# Designing a nanobody against a DUF3081 domain-containing protein

The target, a DUF3081 domain-containing protein: MKSKTYDIINQLLLEYETGVRKNDDITIHEVIGLHEEKGVIFGALEVEYNDYCYLIHFEIGNRWVFPSKNDIKEIENTLFNIIDEEIKKHFKN

The starting nanobody, numbered sequentially along its chain: QVQLVESGGALVQPGGSLRLSCAASGFTVSDRAKRWYRQAPGKEREWVAGMSGRRDSTSYEDSVKGRFTISRDDARNTVYLQMNSLKPEDTAVYYCNVYNGKSYWGQGTQVTVSS

This is the structural model for those sequences.
């Protein structure tokens, strides 16, 4: 059984993958994987930023017991903060 | 060689229907995110419809919802856009977009809706 938080992240990623939902800086081209284990949601994405494509992996600890509508935005913000940090790892100092 | 080729654009009357095709070669589209965009003269390209890669979820821009349908035929490695109840504001060049390690675009097909 998957958590409600997993369902929310899955739906958000589907919307980004189809293009109905957009981020100004980051394009999500493909959700390669998404799973939940021991209260952590793991994902792999192919994304585009500044005309370069990246394969990124993310982990989000599930801290939302009964997510509300306001929690959906927090989950989305947490997801994109992690994606941004993963993309930045490909930059050289 | 990876290639996307759109076809099916035409001149049609308001209220008419068209089916656009996007034939892919060099890779399989079934597991890939598939999107249609359009660009009217003097305007920026806009997203119209999309289909997720593995789960066949579809989404549509509000102005085309209920009139347009994105679909695929895996045997022909082809993505479709069925367009019904066409309006003059649907006039544009329509582009197919599929991701396969990078973003690929077709050259576009012209749809003109005019009486």
């Amino acid at each position: 059984m998957k958590s409600k938080t997993y369902d929310i992240i899955n739906q958000l990623l589907l919307e980004y993958e189809t293009g109905v939902r957009k981020n100004d800086d980051i394009t999500i081209h493909e959700v390669i994987g998404l799973h939940e284990e021991k209260g952590v949601i793991f994902g792999a994405l192919e994304v585009e930023y500044n005309d370069y494509c990246y394969l990124i992996h993310f982990e989000i600890g599930n801290r939302w017991v009964f997510p509300s509508k306001n929690d959906i935005k927090e989950i989305e913000n947490t997801l994109f903060n992690i994606i941004d940090e993963e993309i930045k790892k490909h930059f050289k100092n | 060689q990876v290639q996307l080729v759109e076809s099916g654009g035409a001149l049609v009357q308001p209220g008419g229907s068209l089916r656009l095709s996007c034939a892919a070669s060099g890779f399989t589209v079934s597991d890939r995110a598939k999107r249609w965009y359009r660009q009217a003269p003097g305007k920026e390209r806009e997203w119209v419809a999309g289909m997720s890669g593995r789960r066949d979820s579809t989404s549509y821009e509000d102005s085309v919802k209920g009139r347009f349908t994105i679909s695929r035929d895996d045997a022909r490695n082809t993505v479709y856009l069925q367009m019904n109840s066409l309006k003059p504001e649907d006039t544009a060049v329509y582009y197919c977009n599929v991701y396969n390690g990078k973003s690929y675009w077709g050259q576009g097909t012209q749809v003109t809706v005019s009486s």

All structures and binding outcomes here come from computation rather than measurement.

## Across the CDR loops

Problem 1. What do D31→E and R35→L, both in the nanobody's CDR1, do to the starting design?

Solution. The modelled interface deteriorates. Neither design docks convincingly, so contacts cannot explain why. The starting design remains the baseline, the best so far, on which each round builds.

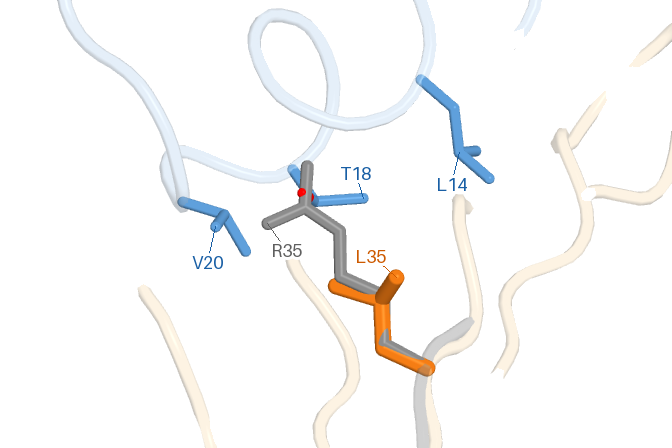
R35→L near target L14, T18 and V20, with the old binder laid onto the new pose (old side chain gray, new orange, target residues blue). Only one of the repeated predictions is pictured each time, with dashes for its possible hydrogen bonds; the text follows the consensus of the predictions, so the two can differ.

Problem 2. How does M51→Q in CDR2 fare with Y99→E in CDR3?

Solution. The modelled interface deteriorates here too, and both changes are dropped. Each makes a side chain more polar, but without a reliable pose their effects cannot be traced.

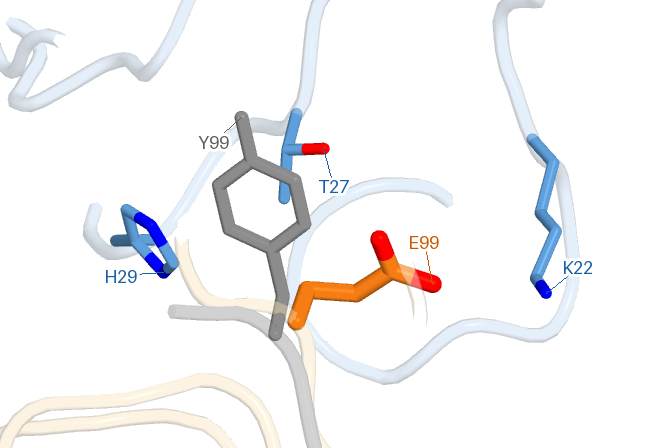
Y99→E near target K22, T27 and H29, with the old binder laid onto the new pose.

Problem 3. What follows from G50→I and S57→V in CDR2, with Y99→F?

Solution. The modelled interface improves greatly, and all three changes enter the baseline. A credible pose now appears. I50 rests against the target's helical L14, E17 and T18, while V57 grazes target N10. F99 lies against H29, E46 and C53 on the target's strands. Each change adds hydrophobic character, which plausibly helps bury these surfaces, though none can take the credit alone.

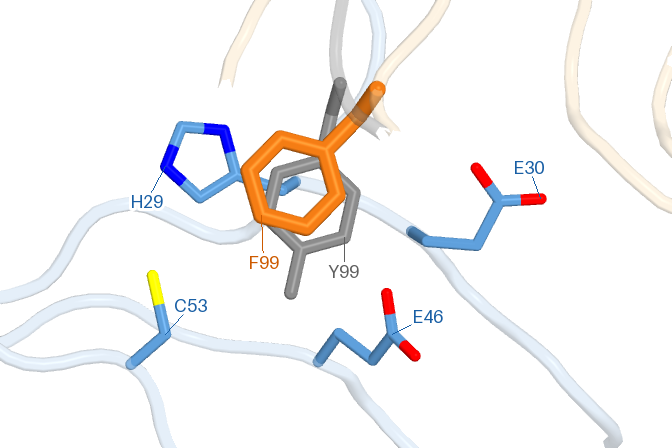
Y99→F beside target H29, E30, E46 and C53.

## CDR1 and its partner loops

Problem 4. What happens with A33→S and K34→V in CDR1, plus R54→N in CDR2?

Solution. The modelled interface is essentially unchanged, so the baseline stays. S33 keeps alanine's backbone hydrogen bond to target E30 and adds side-chain bonds to target E17 and E30. Position 34 has no lasting contact either way, and position 54 only brushes target I32, now with V31 too. The added bonds bring no net gain in this combination.

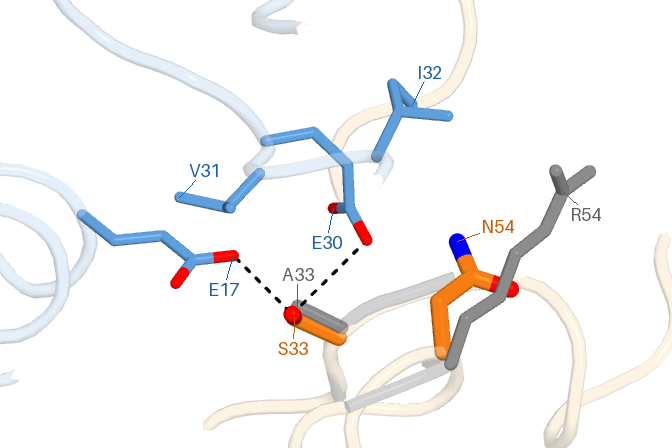
A33→S and R54→N with target E17, E30, V31 and I32.

Problem 5. Consider R32→L in CDR1, with R55→I and S59→Y in CDR2. What results?

Solution. The modelled interface deteriorates sharply and the pose becomes unreliable. In the baseline, R32 forms a salt bridge with target E46. R55 forms one with target E17, hydrogen-bonds to N10 and leans on V31. Leucine and isoleucine cannot supply those polar interactions, a likely cause, although tyrosine also adds bulk where S59 skims target L14.

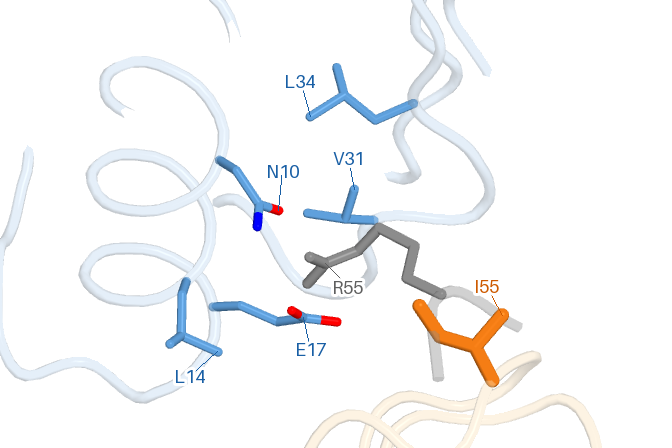
R55→I near target N10, L14, E17, V31 and L34, with the variant laid onto the earlier pose.

Problem 6. What if A33→S is paired with S103→H in CDR3?

Solution. The modelled interface improves, and both changes join the baseline. S33 again donates hydrogen bonds to target E17 and E30, whose carboxylates suit a small hydroxyl. H103 reaches target H29 with a hydrogen bond, where serine had no steady contact. Binder R35 also gains a salt bridge to target E30, and binder R55 settles against target G33. Comparison with round 4 hints that histidine matters, but that round's other changes may have masked a benefit from S33.

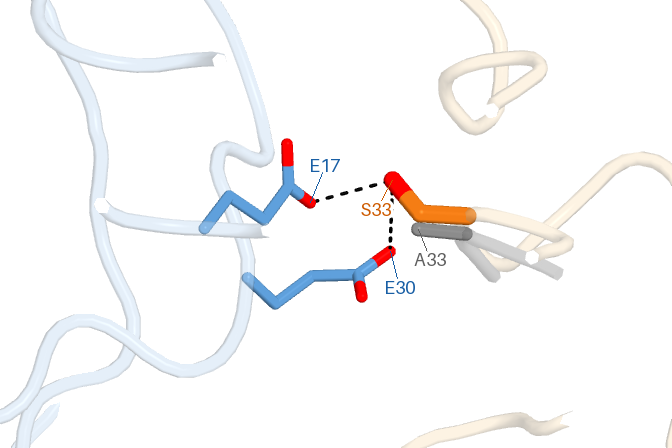
A33→S with target E17 and E30.

Problem 7. Do S52→A and R54→N, both in CDR2, make a difference?

Solution. The modelled interface holds about level, and neither change is kept. Neither old side chain engages the target steadily, nor does A52, and N54 merely grazes target I32. Binder S33 loses a hydrogen bond to target E30 and binder R55 leaves target G33, at little apparent cost.

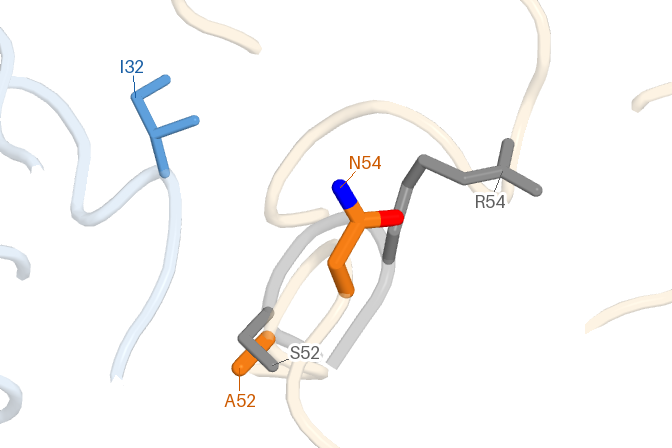
R54→N and S52→A with target I32.

Problem 8. How does the baseline respond to R35→F, S59→N and H103→F?

Solution. A large deterioration of the modelled interface follows, with no trustworthy pose. Binder R35 forms salt bridges with target E17 and E30 and hydrogen bonds to the backbone of target E17 and H29, tying helix to strand. Phenylalanine can replace neither these nor H103's bond to target H29. Those losses seem likelier causes than altering S59's faint contact.

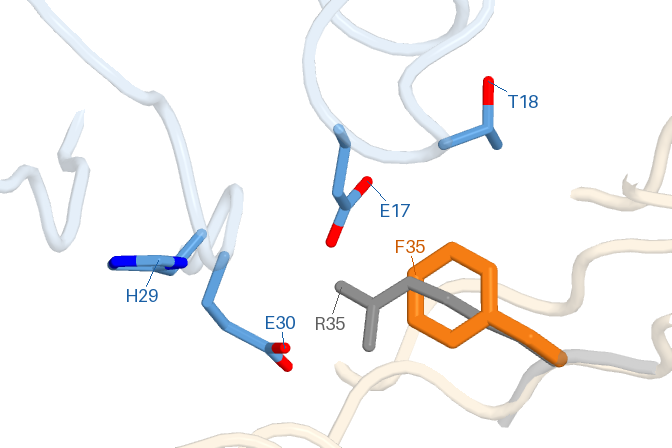
R35→F near target E17, T18, H29 and E30, with the variant laid onto the earlier pose.

Problem 9. What comes of S33→Y, R35→K and S59→F?

Solution. The modelled interface deteriorates severely, leaving the docking uncertain. Lysine keeps the positive charge but lacks arginine's broad array of hydrogen-bond donors. Tyrosine may crowd the space where S33 meets target E17 and E30, and F59 adds bulk near target L14. Any of these could contribute.

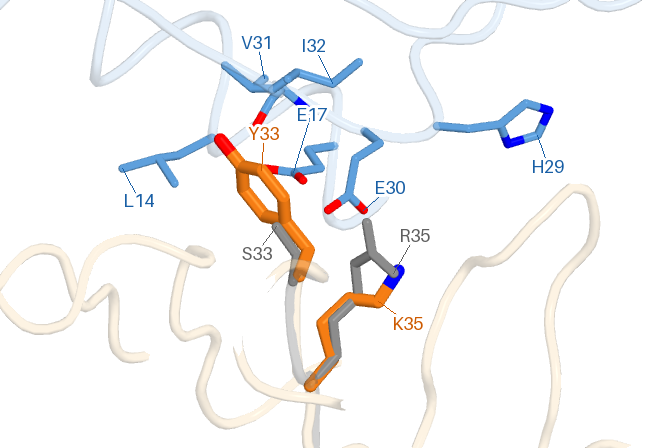
S33→Y and R35→K near target L14, E17 and H29 to I32, with the variant laid onto the earlier pose.

## CDR2 and neighbouring contacts

Problem 10. What is the effect of R54→N with D56→G in CDR2?

Solution. The modelled interface deteriorates. Yet N54 gains a hydrogen bond to the backbone of target I32, binder R32 now lies against target E30, and position 56 has no steady contact before or after. The contacts do not explain the result. Since R54→N appears in two neutral rounds, glycine may be responsible, perhaps by loosening the loop.

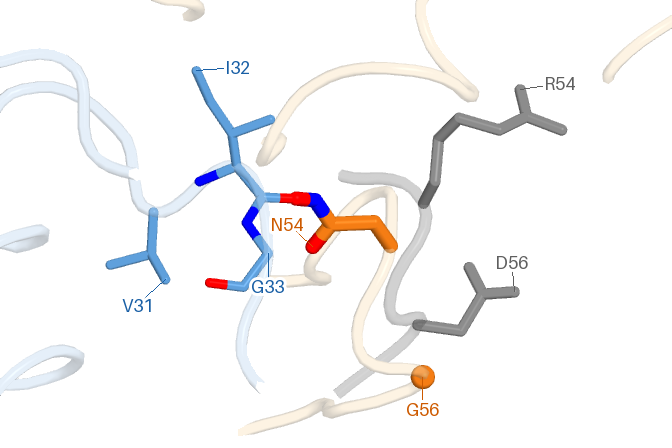
R54→N and D56→G with target V31, I32 and G33.

Problem 11. How do the conservative changes R55→K and V57→I fare?

Solution. The modelled interface deteriorates greatly, and no dependable pose remains. In this baseline, R55 hydrogen-bonds to target N10 and lies along V31 and G33, while V57 rests on target L14. Lysine may not reproduce arginine's reach and flat end, or isoleucine's extra carbon may fit poorly.

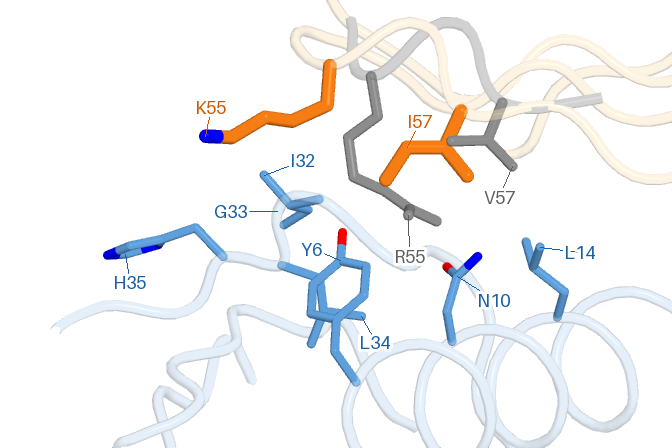
R55→K and V57→I with target Y6, N10, L14 and I32 to H35.

Problem 12. And R55→Y together with S59→K?

Solution. The modelled interface deteriorates, though less drastically. Y55 gives up arginine's contacts and only brushes target Y6, L34 and H35, while binder S33 loses a hydrogen bond to target E30. K59 gains a hydrogen bond to target Q11 and firmer contact with L14, and binder R54 meets target G33. These gains apparently fail to offset the losses.

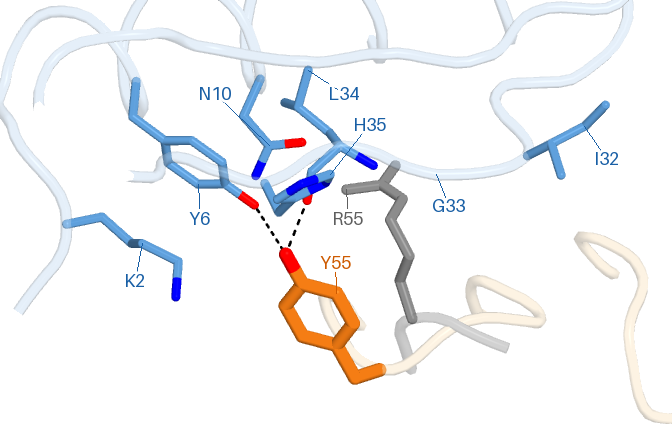
R55→Y with target K2, Y6, N10 and I32 to H35.

## The target's helix and strands

Problem 13. What happens when R35→M accompanies S59→R?

Solution. The modelled interface deteriorates steeply and cannot be placed with confidence. Methionine is long but uncharged, so it cannot pair with target E17 and E30. Because a long, positive residue at 59 still permits a pose in round 12, losing R35 is the likelier cause.

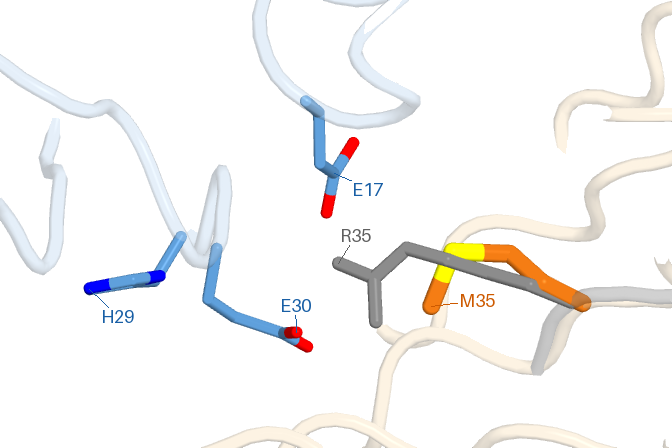
R35→M near target E17, H29 and E30, with the variant laid onto the earlier pose.

Problem 14. Where do S33→T and F99→L lead?

Solution. They lead to a large deterioration of the modelled interface, without a credible pose. Threonine retains the hydroxyl, but its methyl group may crowd target E17 and E30. Leucine remains hydrophobic but lacks the flat ring that F99 lays against target H29 and E46. The two effects cannot be separated.

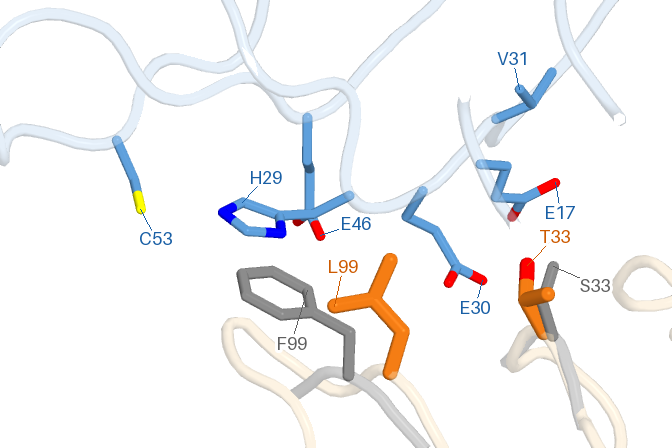
F99→L and S33→T near target E17, H29, E30, V31, E46 and C53, with the variant laid onto the earlier pose.

Problem 15. What do I50→F, R55→K and, in CDR3, G101→N do together?

Solution. The modelled interface deteriorates heavily, and the pose is in doubt. Phenylalanine may be too large for I50's place against target L14, E17 and T18. K55 again removes the arginine that bonds to target N10, and N101 adds a side chain where glycine skims target C53.

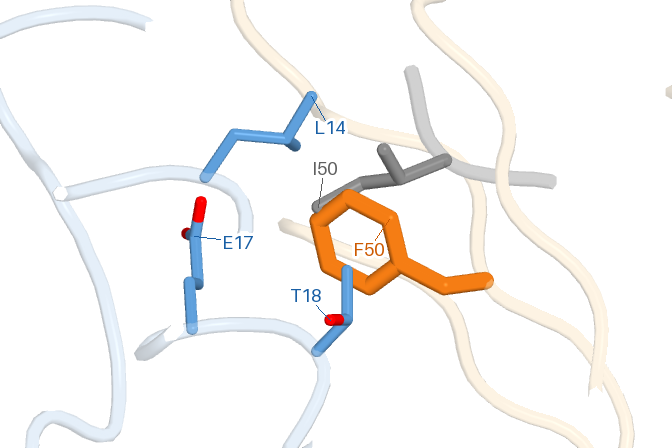
I50→F with target L14, E17 and T18.

Problem 16. How does the combination of V57→E, F99→E and H103→F perform?

Solution. Here the modelled interface deteriorates sharply, with no reliable docking. E57 puts a charge where valine covers hydrophobic target L14. E99 replaces a ring with a carboxylate that target E46 would probably repel, and F103 cannot keep histidine's hydrogen bond to target H29.

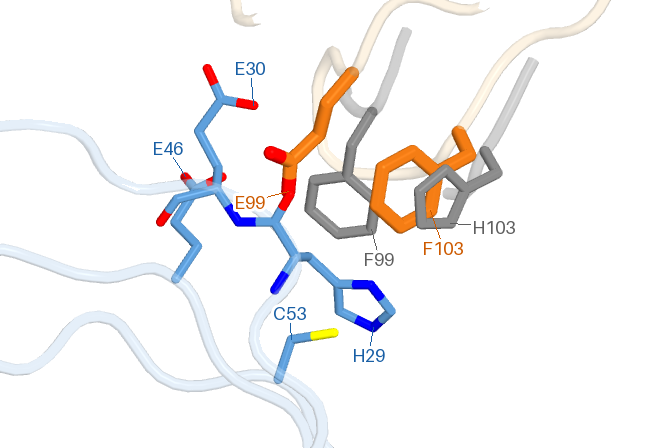
F99→E and H103→F near target H29, E30, E46 and C53, with the variant laid onto the earlier pose.

Problem 17. What about I50→V, V57→I and F99→L, which all stay hydrophobic?

Solution. The modelled interface deteriorates greatly and loses its clear pose. V50 offers less surface to the target helix, I57 puts more bulk beside target L14, and L99 again lacks the ring. Shape seems to matter as well as hydrophobicity, though no single position is isolated.

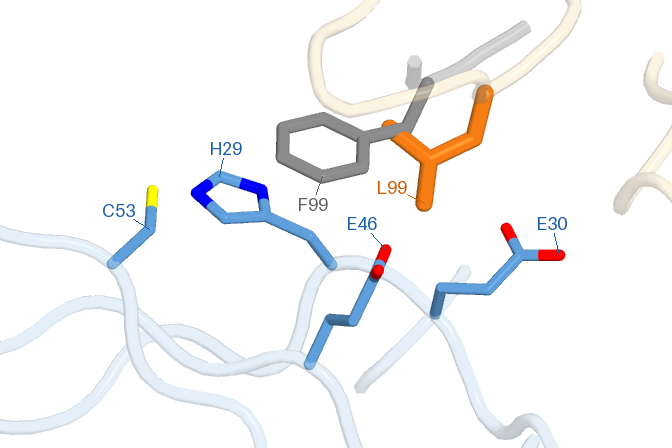
F99→L near target H29, E30, E46 and C53, with the variant laid onto the earlier pose.

Problem 18. What results from S33→R with R55→L?

Solution. The modelled interface deteriorates severely, with no convincing pose. Arginine complements target E17 and E30 in charge, but may not fit serine's space, especially with binder R35 already engaging both. L55 also forfeits the hydrogen bond to target N10.

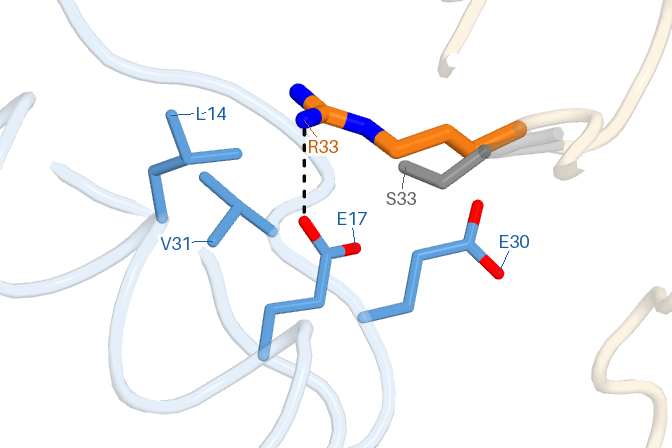
S33→R with target L14, E17, E30 and V31.

## What the target asks of a binder

The best design comes from round 6 and carries A33→S, G50→I, S57→V, Y99→F and S103→H. Its modelled interface improves greatly on the start, although the prediction is only moderately confident.

Its sequence is: QVQLVESGGALVQPGGSLRLSCAASGFTVSDRSKRWYRQAPGKEREWVAIMSGRRDVTSYEDSVKGRFTISRDDARNTVYLQMNSLKPEDTAVYYCNVFNGKHYWGQGTQVTVSS

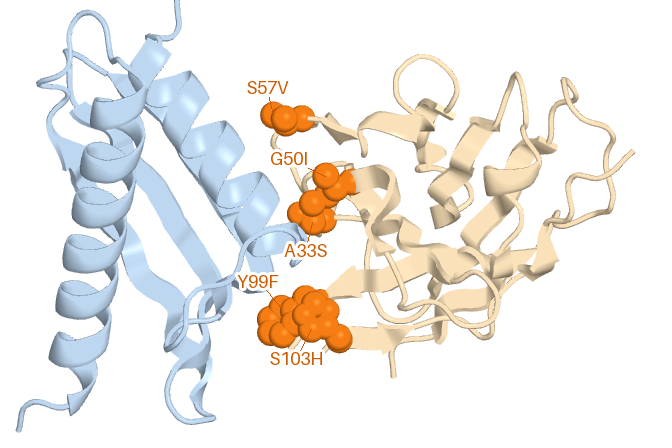
The final complex, with the target pale blue, the binder pale orange and side chains that differ from the start as orange spheres.

The predictions favor hydrogen-bond donors and positive charge opposite the target's glutamates: binder R35 and a small S33 for target E17 and E30, and binder R32 for target E46. They also favor binder R55 reaching target N10, V31 and G33, and binder H103 bonding to target H29.

Around these, they favor closely fitted hydrophobic residues: binder I50 and V57 on the helix around target L14, and the ring of binder F99 against target H29 and E46. In the nanobody's framework, Y37 bonds to the backbone of target T18 and W47 covers target T18 and V20, though neither is varied.

Binder positions 52 and 54 appear more tolerant. The predictions argue against replacing R35 or R55, even with lysine, enlarging S33, putting acids at 57 or 99, or reshaping the hydrophobic contacts. Because every round combines changes, these preferences for individual positions remain inferences.